Editing a minibinder against the Cyn operon transcriptional activator

The starting design is a 94-residue minibinder that lays its first strand alongside a strand of the target, the Cyn operon transcriptional activator from Pseudomonadota. Every structure and binding effect described here is computed, not measured.

Target sequence: MLLRQLSYFIAVAEHCGFSRAAAALHVSQPALSQQIRQLEAMLEVQLFDRSGRRIRLTDAGEIWLEYARRALRELEEGRRALHDAEDLQHGKLRIAMTPTFTTYMLGPLMEAYYRRYPGVKVLIQEMNQERMEAMLLEDELDVGDCL

Starting binder: DPTKDLRPFAIVEFPREKSGSPIRVALEMPEKKNTGSVRLRILEDGKTTTYLFPPGMKPEDIIKALKEITKKASLPAQLALNVGIDLFKLKVNQ

A model of the two together, with the target as the first chain:
């Protein structure tokens, strides 16, 4: 079973049609349909009901859609975890704190985390609350604007 | 409004050079003791998740909840959250 077969299946289900899914995936509709038929043959079930003018998911297709989405999500999370492990060995950790808090905490914090993560650079920056608030507001706006 | 006086006292960021956008953890508290809630914000993968701990919740119970949130997080988020928990402990003992 190929990962692209799962991605193609999800695209057909979400676009409610082979032609629309093929366009979104930038592949030919015959190639897309062939991959779906190979997936159905491997699973020994029909995932789509093609009997009407419009295709729709079978009961088996509805079940498979849930698990196919979860499987691809888990693999993508795994890929991110591999990169995160490398970043934990050679990356950076930035800590912004108010000036008053920095005065009490810099020494103990640096000692504790330098020993635990010697490959990670720990950068401490004093920052007033107004600037921290601006950063957090921009995080909220960037998510809404960029997606 | 229990969130009226919440202000951040620390932000912890893991920039994630290879895996995408940064992870950012922020903890917010009122400046005056016993006046409001505690808020945790987690930015990961372009999405912000917010946890609000109501007024009057004991610091020990907030720490327990923060540890449970941390167990379910990605590894770099766990690092940022553990730093956040330590900073929270120090803040409440201040």
């Amino acid at each position: 079973m190929l990962l692209r077969q799962l991605s193609y299946f999800i695209a057909v289900a979400e676009h409610c049609g082979f032609s629309r899914a093929a366009a979104a995936l930038h592949v030919s509709q015959p190639a897309l349909s062939q991959q779906i038929r190979q997936l159905e043959a491997m699973l020994e079930v029909q995932l789509f009901d093609r009997s009407g003018r419009r295709i729709r998911l079978t009961d088996a297709g509805e079940i498979w859609l849930e698990y196919a989405r979860r499987a691809l999500r888990e693999l993508e999370e795994g890929r991110r975890a591999l990169h995160d492990a490398e970043d934990l060995q050679h990356g950076k950790l930035r800590i912004a704190m108010t000036p008053t808090f920095t005065t009490y905490m810099l020494g103990p914090l640096m000692e504790a985390y330098y020993r635990r993560y010697p490959g990670v650079k720990v950068l401490i920056q004093e920052m007033n609350q107004e600037r921290m608030e601006a950063m957090l507001l921009e995080d909220e706006l960037d998510v809404g604007d960029c997606l | 409004d229990p969130t009226k006086d919440l202000r951040p006292f620390a932000i912890v960021e893991f920039p994630r050079e290879k895996s995408g956008s940064p992870i950012r953890v922020a903890l917010e508290m009122p400046e005056k003791k016993n006046t409001g809630s505690v808020r945790l914000r987690i930015l990961e993968d372009g999405k912000t998740t917010t946890y609000l701990f109501p007024p009057g919740m004991k610091p020990e119970d907030i720490i327990k909840a923060l540890k449970e949130i941390t167990k379910k997080a990605s590894l770099p988020a766990q690092l940022a959250l553990n730093v956040g928990i330590d900073l929270f402990k120090l803040k409440v003992n201040q």

Binder I11 and E13 make backbone hydrogen bonds with target A96 and R94. The binder's second helix covers a largely hydrophobic surface that includes target L88, L93, F101 and Y113. The loop after the first strand meets the target helix around D84, while other binder strands face target L136, D139 and E140. Each mutant is compared with the template, the best design so far, which is initially this one. Edits always refer to the binder.

Here's my read on P15E/E17P: probably a large gain in predicted affinity. Binder P15 only grazes target K92, whereas E15 makes a backbone hydrogen bond with it and a salt bridge to target R94. Proline lacks a backbone NH, so replacing it plausibly lets the strands pair further. The new P17 settles against target D87, H90 and G91, where E17 hardly reached D87. Neither edit can be credited alone, and both enter the template.

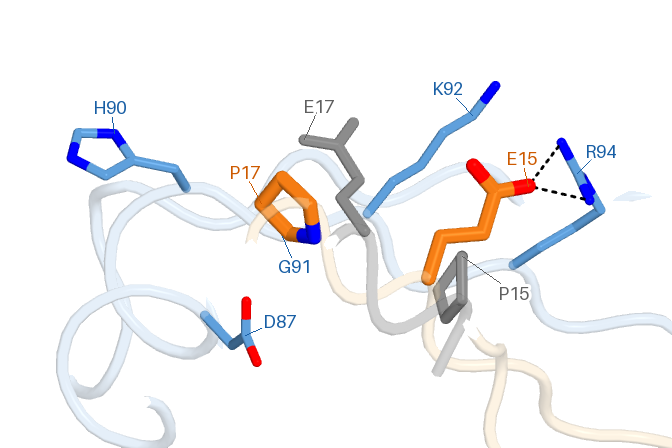
P15E/E17P, with old side chains in gray, new ones in orange, and target D87, H90, G91, K92 and R94 in blue. These views use one predicted model apiece and draw its polar contacts as dashes; only those that persist from model to model count as bonds in the text.

If you make R16N/N82W in this binder, predicted binding goes down. N16 hydrogen-bonds to target D87, and W82 adds packing against target Y113. However, binder F14 and P17 lose contact with that aspartate, so a disturbed loop may outweigh the additions. The template is unchanged.

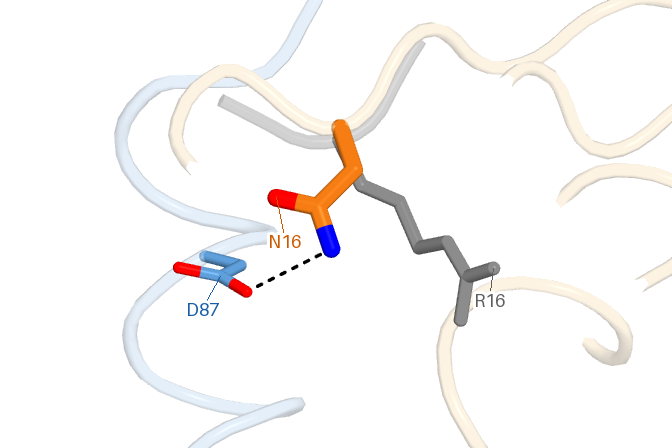
R16N beside target D87.

With I11M/T48I in place, modelled binding stays level. M11 keeps isoleucine's backbone bond and its hydrophobic contacts with target M132, M135 and L136. I48 touches more of the target around D139 than threonine did, but the binder's helix loses contacts with target Y113. Neither edit is kept.

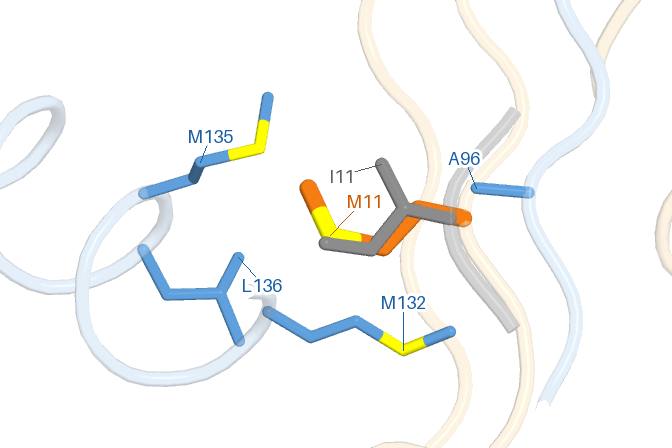
I11M among target A96, M132, M135 and L136.

My read on R7S/S19W is probably no real difference in predicted affinity. S7 gives up arginine's salt bridges to target E130 and E133, and W19 loses serine's hydrogen bonds to target D87. New salt bridges from binder R16 and K18 may compensate. The template stands.

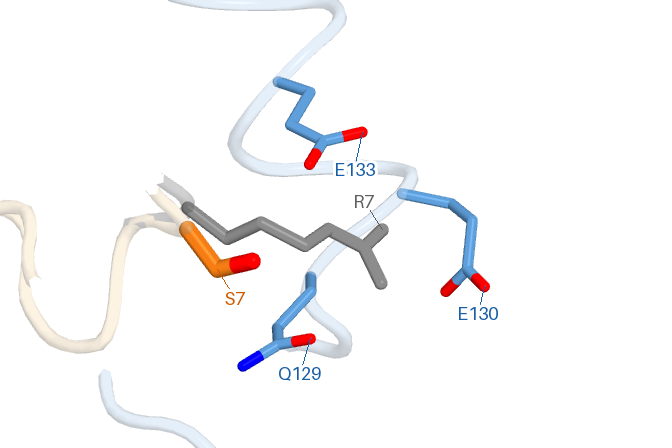
R7S near target Q129, E130 and E133.

If you make K18A/L79M, computed binding stays put. A18 retains lysine's backbone bond to target D87, which needs no long side chain. M79 stays against target L88 and Y117 while trading Y113 for L93 and V120, apparently an even hydrophobic exchange. These edits are set aside.

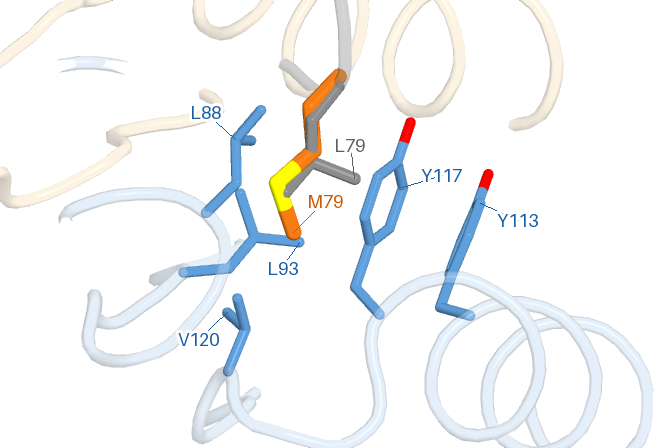
L79M with target L88, L93, Y113, Y117 and V120.

With L75I/L79F in place, predicted binding falls. Binder position 75 only brushes target D84 and L88, before and after. F79 reaches the same target residues as the tolerated methionine, so the contacts do not explain the loss. A rigid ring may fit less comfortably, or beta-branched isoleucine may suit the helix poorly. Both edits are dropped.

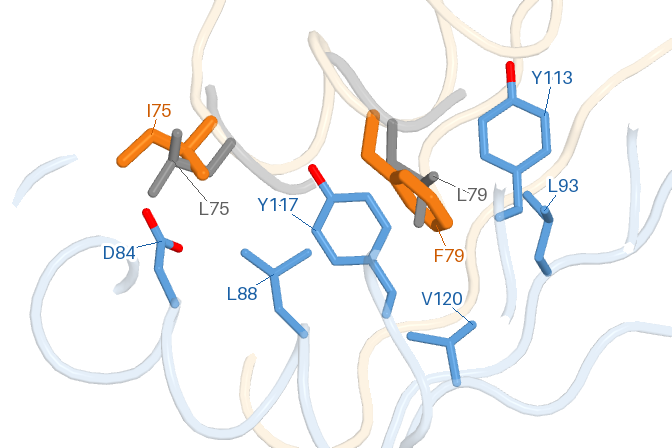
L75I/L79F with target D84, L88, L93, Y113, Y117 and V120.

Here's my read on F9Y/L43M: probably no real change in modelled affinity. Y9 preserves phenylalanine's backbone bond to target T98 and its contact with target F101. M43 still lies against target D139 and also reaches L136. These conservative swaps leave the interface much as it was, and neither is adopted.

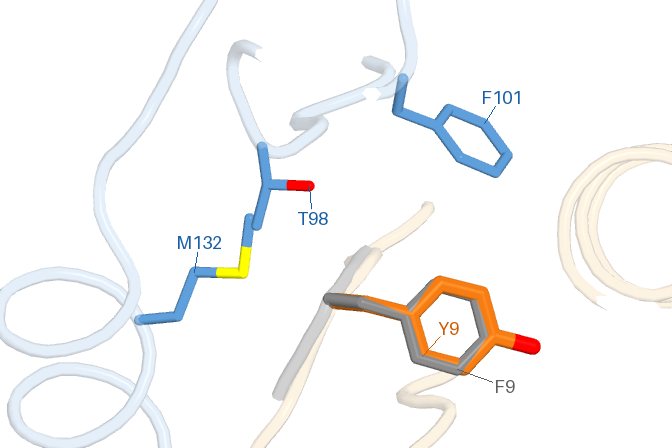
F9Y near target T98, F101 and M132.

If you make R24N/A26I, binding is expected to stay put. The shorter, neutral N24 loses arginine's salt bridge to target D139, while I26 touches target L136 just as alanine did. That bridge appears dispensable, at least in this pairing. The template stays as it is.

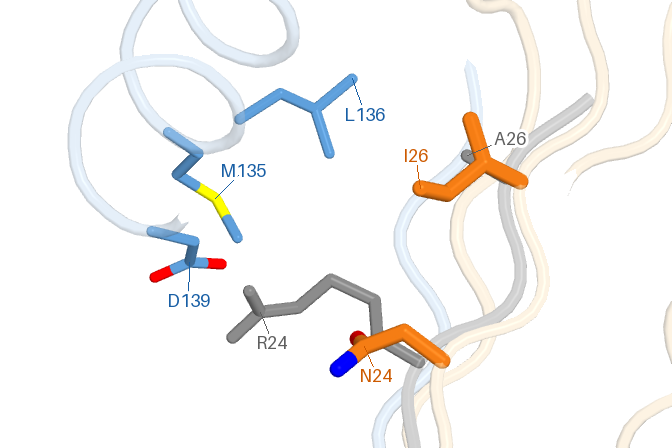
R24N/A26I facing target M135, L136 and D139.

With I11K/R41E in place, computed binding falls. K11 keeps the backbone bond and finds a salt bridge to target D139, but abandons target M132 and M135. E41 loses arginine's bridge to target E140. Placing a charge on a hydrophobic patch and an acid near an acidic surface could each be costly. Neither edit goes forward.

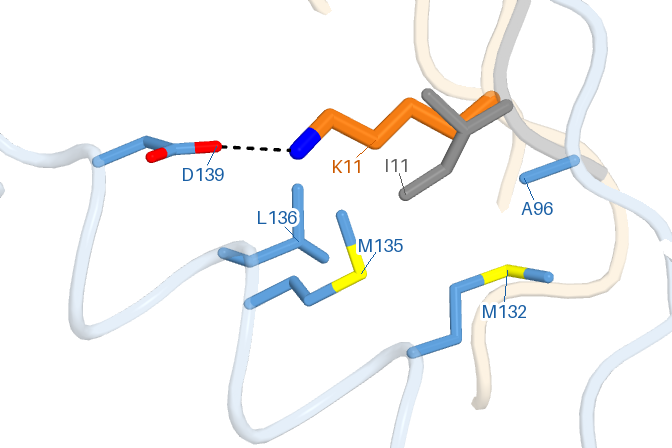
I11K with target A96, M132, M135, L136 and D139.

My read on L75F/K91Y is a probable loss in predicted affinity. Like the leucine it replaces, F75 scarcely meets the target, and Y91 rests against target F101 as lysine did. Elsewhere, binder R7 and D45 lose salt bridges to target E130 and R80, but the local contacts offer no clear cause. The template is retained.

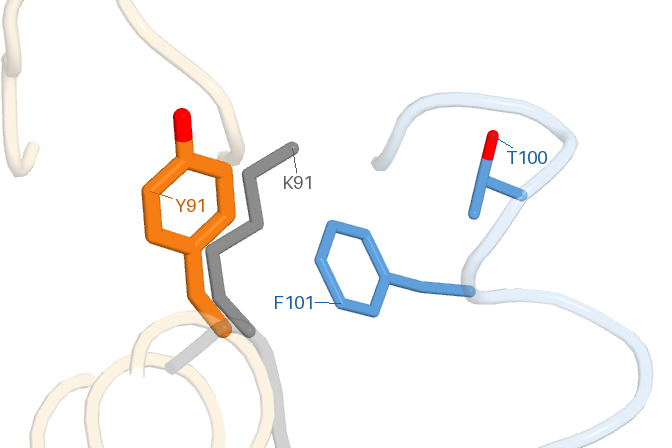
K91Y beside target T100 and F101.

If you make R7K/E13Y, modelled binding holds steady. K7 keeps the salt bridge to target E133 but not to E130. Y13 preserves the backbone bond with target R94 and adds contacts with target M135 and D139. Binder I11 meanwhile loses touch with that methionine, so packing may simply be redistributed. The edits are left out.

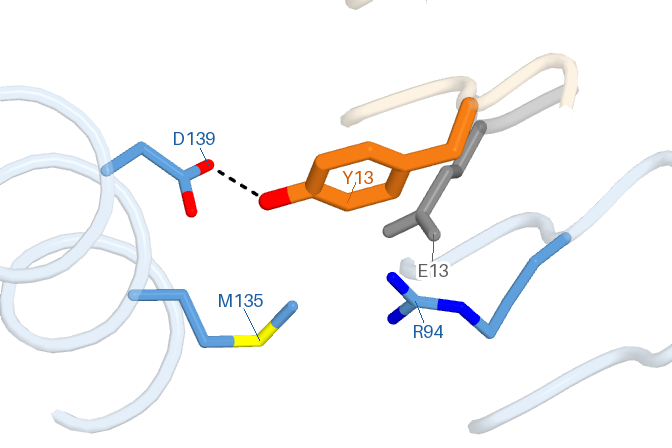
E13Y with target R94, M135 and D139.

With E15S/N82F in place, predicted binding stays level. S15 loses the salt bridge to target R94 but keeps the backbone bond to target K92, suggesting that strand pairing matters more than charge here. F82 gives up asparagine's backbone bond to target Y113 and only skims the surface. The template does not change.

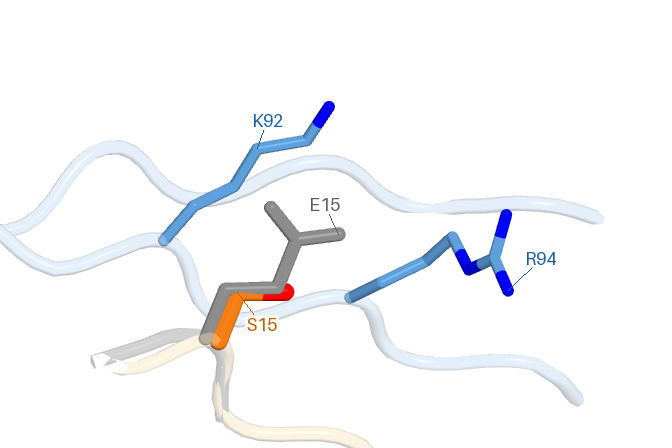
E15S alongside target K92 and R94.

Here's my read on A10S/K18S: probably no real difference in computed affinity. S10, like alanine, makes only glancing contact around target M97. S18 adds a hydrogen bond to target D87 while binder S19 loses its own, which looks like an even trade. Neither edit is carried forward.

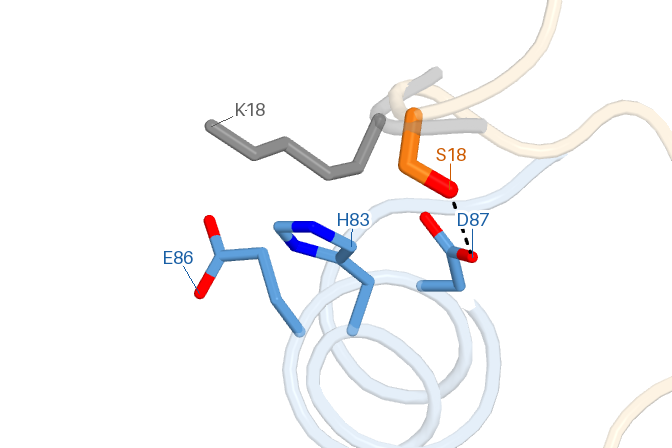
K18S near target H83, E86 and D87.

If you make R16L/T48K, predicted binding stays put. L16 leans on target D87, as arginine did, and also on L88. K48 reaches the backbone of target D139 with a hydrogen bond that threonine lacked. Lost contacts from binder F14 and E15 may offset these additions. The template remains the same.

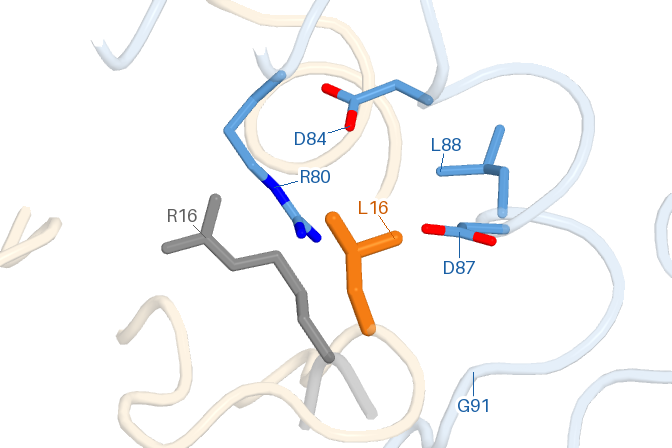
R16L with target R80, D84, D87, L88 and G91.

With R7G/E15K in place, modelled binding stays level. G7 sheds arginine's bonds to target Q129, E130 and E133. K15 reverses the charge and loses the bridge to target R94, yet its backbone still pairs with target K92. This again suggests that neither position depends on its salt bridges. The edits are not kept.

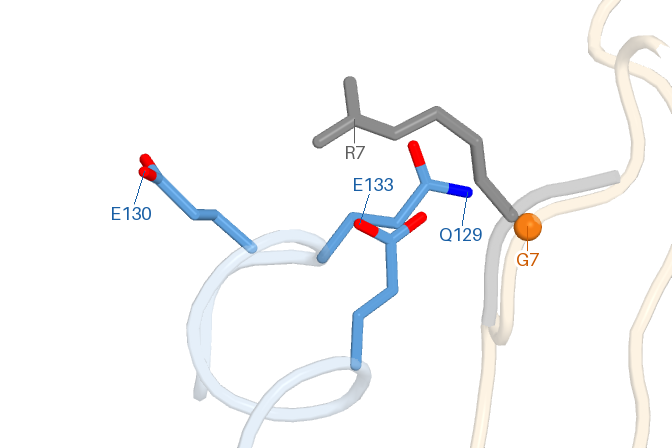
R7G near target Q129, E130 and E133.

My read on A10L/A80V is a probable gain in predicted affinity. L10 extends toward target I95 and F101, though its contacts remain as light as alanine's, and binder position 80 has no lasting target contact in either form. Elsewhere, binder L87 gains packing against target L109, and binder Q94 hydrogen-bonds to target T102. The larger hydrophobic side chains may act indirectly by adjusting how the binder's strand and helix sit, but their separate effects are unknown. Both join the template.

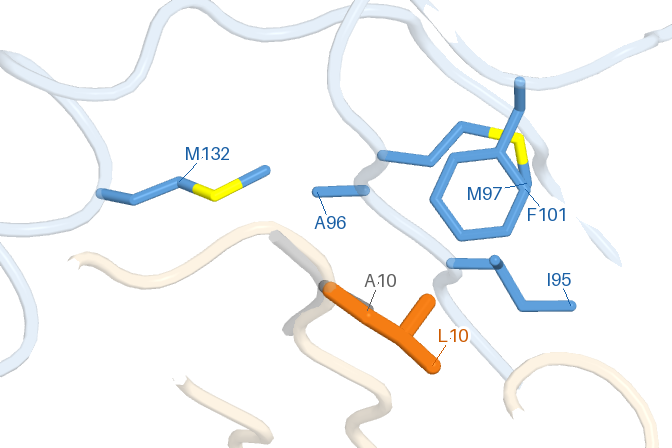
A10L with target I95, A96, M97, F101 and M132.

If you make L43K/N82G in this new template, computed binding stays put. K43 adds salt bridges to target D139 and D142 that leucine cannot form, and G82 keeps the backbone bond to target Y113. Surface charge pairs often gain little because water competes for them, and glycine may also loosen the helix. Neither edit is adopted.

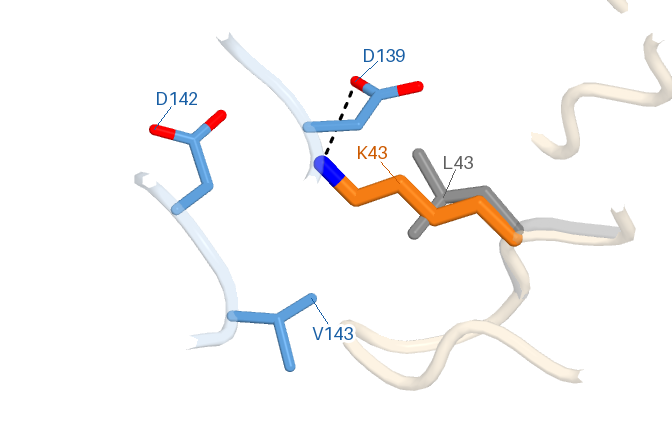
L43K facing target D139, D142 and V143.

With V12L/K18G in place, predicted binding stays level. L12 keeps valine's contact with target L93 and adds I95, which binder V83 in turn stops touching. G18 loses lysine's contacts with target H83 and D87. The interface seems to rearrange without net benefit, and the template stands.

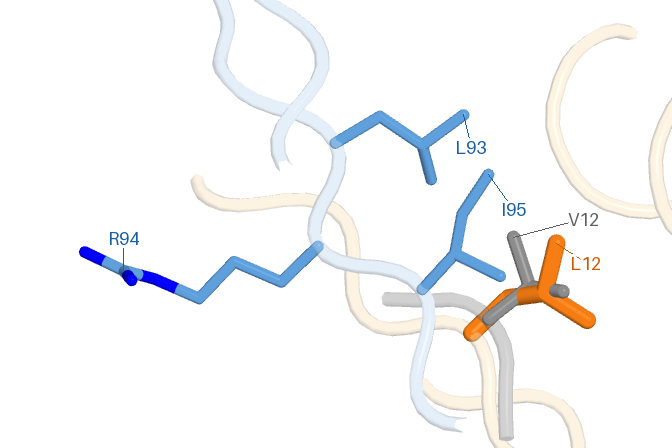
V12L beside target L93, R94 and I95.

The best design overall carries A10L/P15E/E17P/A80V. It is predicted to bind far better than the starting design, and its interface is modelled with confidence.

Final binder: DPTKDLRPFLIVEFERPKSGSPIRVALEMPEKKNTGSVRLRILEDGKTTTYLFPPGMKPEDIIKALKEITKKASLPAQLVLNVGIDLFKLKVNQ

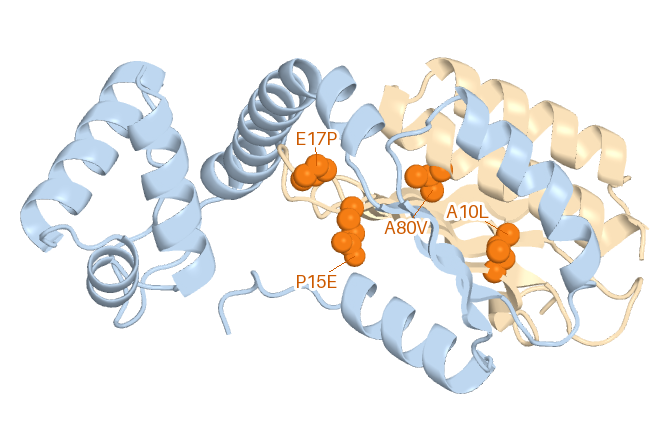
The final complex, with the target in pale blue, the binder in pale orange, and the side chains changed by A10L/P15E/E17P/A80V as orange spheres.

For this target, the predictions favor a well-paired strand, with the backbone of binder positions 9, 11, 13 and 15 bonded to target T98, A96, R94 and K92. Binder position 15 accepts glutamate, serine or lysine, so avoiding proline there seems to matter more than charge. Proline is instead favored at binder position 17, against target D87, H90 and G91, although its benefit is seen only together with P15E.

Around that strand, the models favor hydrophobic side chains on the binder: an aromatic ring at 9 against target F101, isoleucine or methionine at 11 against target M132, M135 and L136, and leucine or methionine at 79 against target L88 and Y117. Binder L10 and V80 help as a pair despite little direct contact. Binder F14, V83 and L87 also cover hydrophobic target surface, but no alternatives are tested there.

Adding or removing peripheral salt bridges at binder positions 7, 24 and 43 makes little predicted difference in the pairings tried. The predictions disfavor lysine at 11 combined with glutamate at 41, the R16N/N82W pair, and replacing L75 while introducing an aromatic ring at 79 or 91.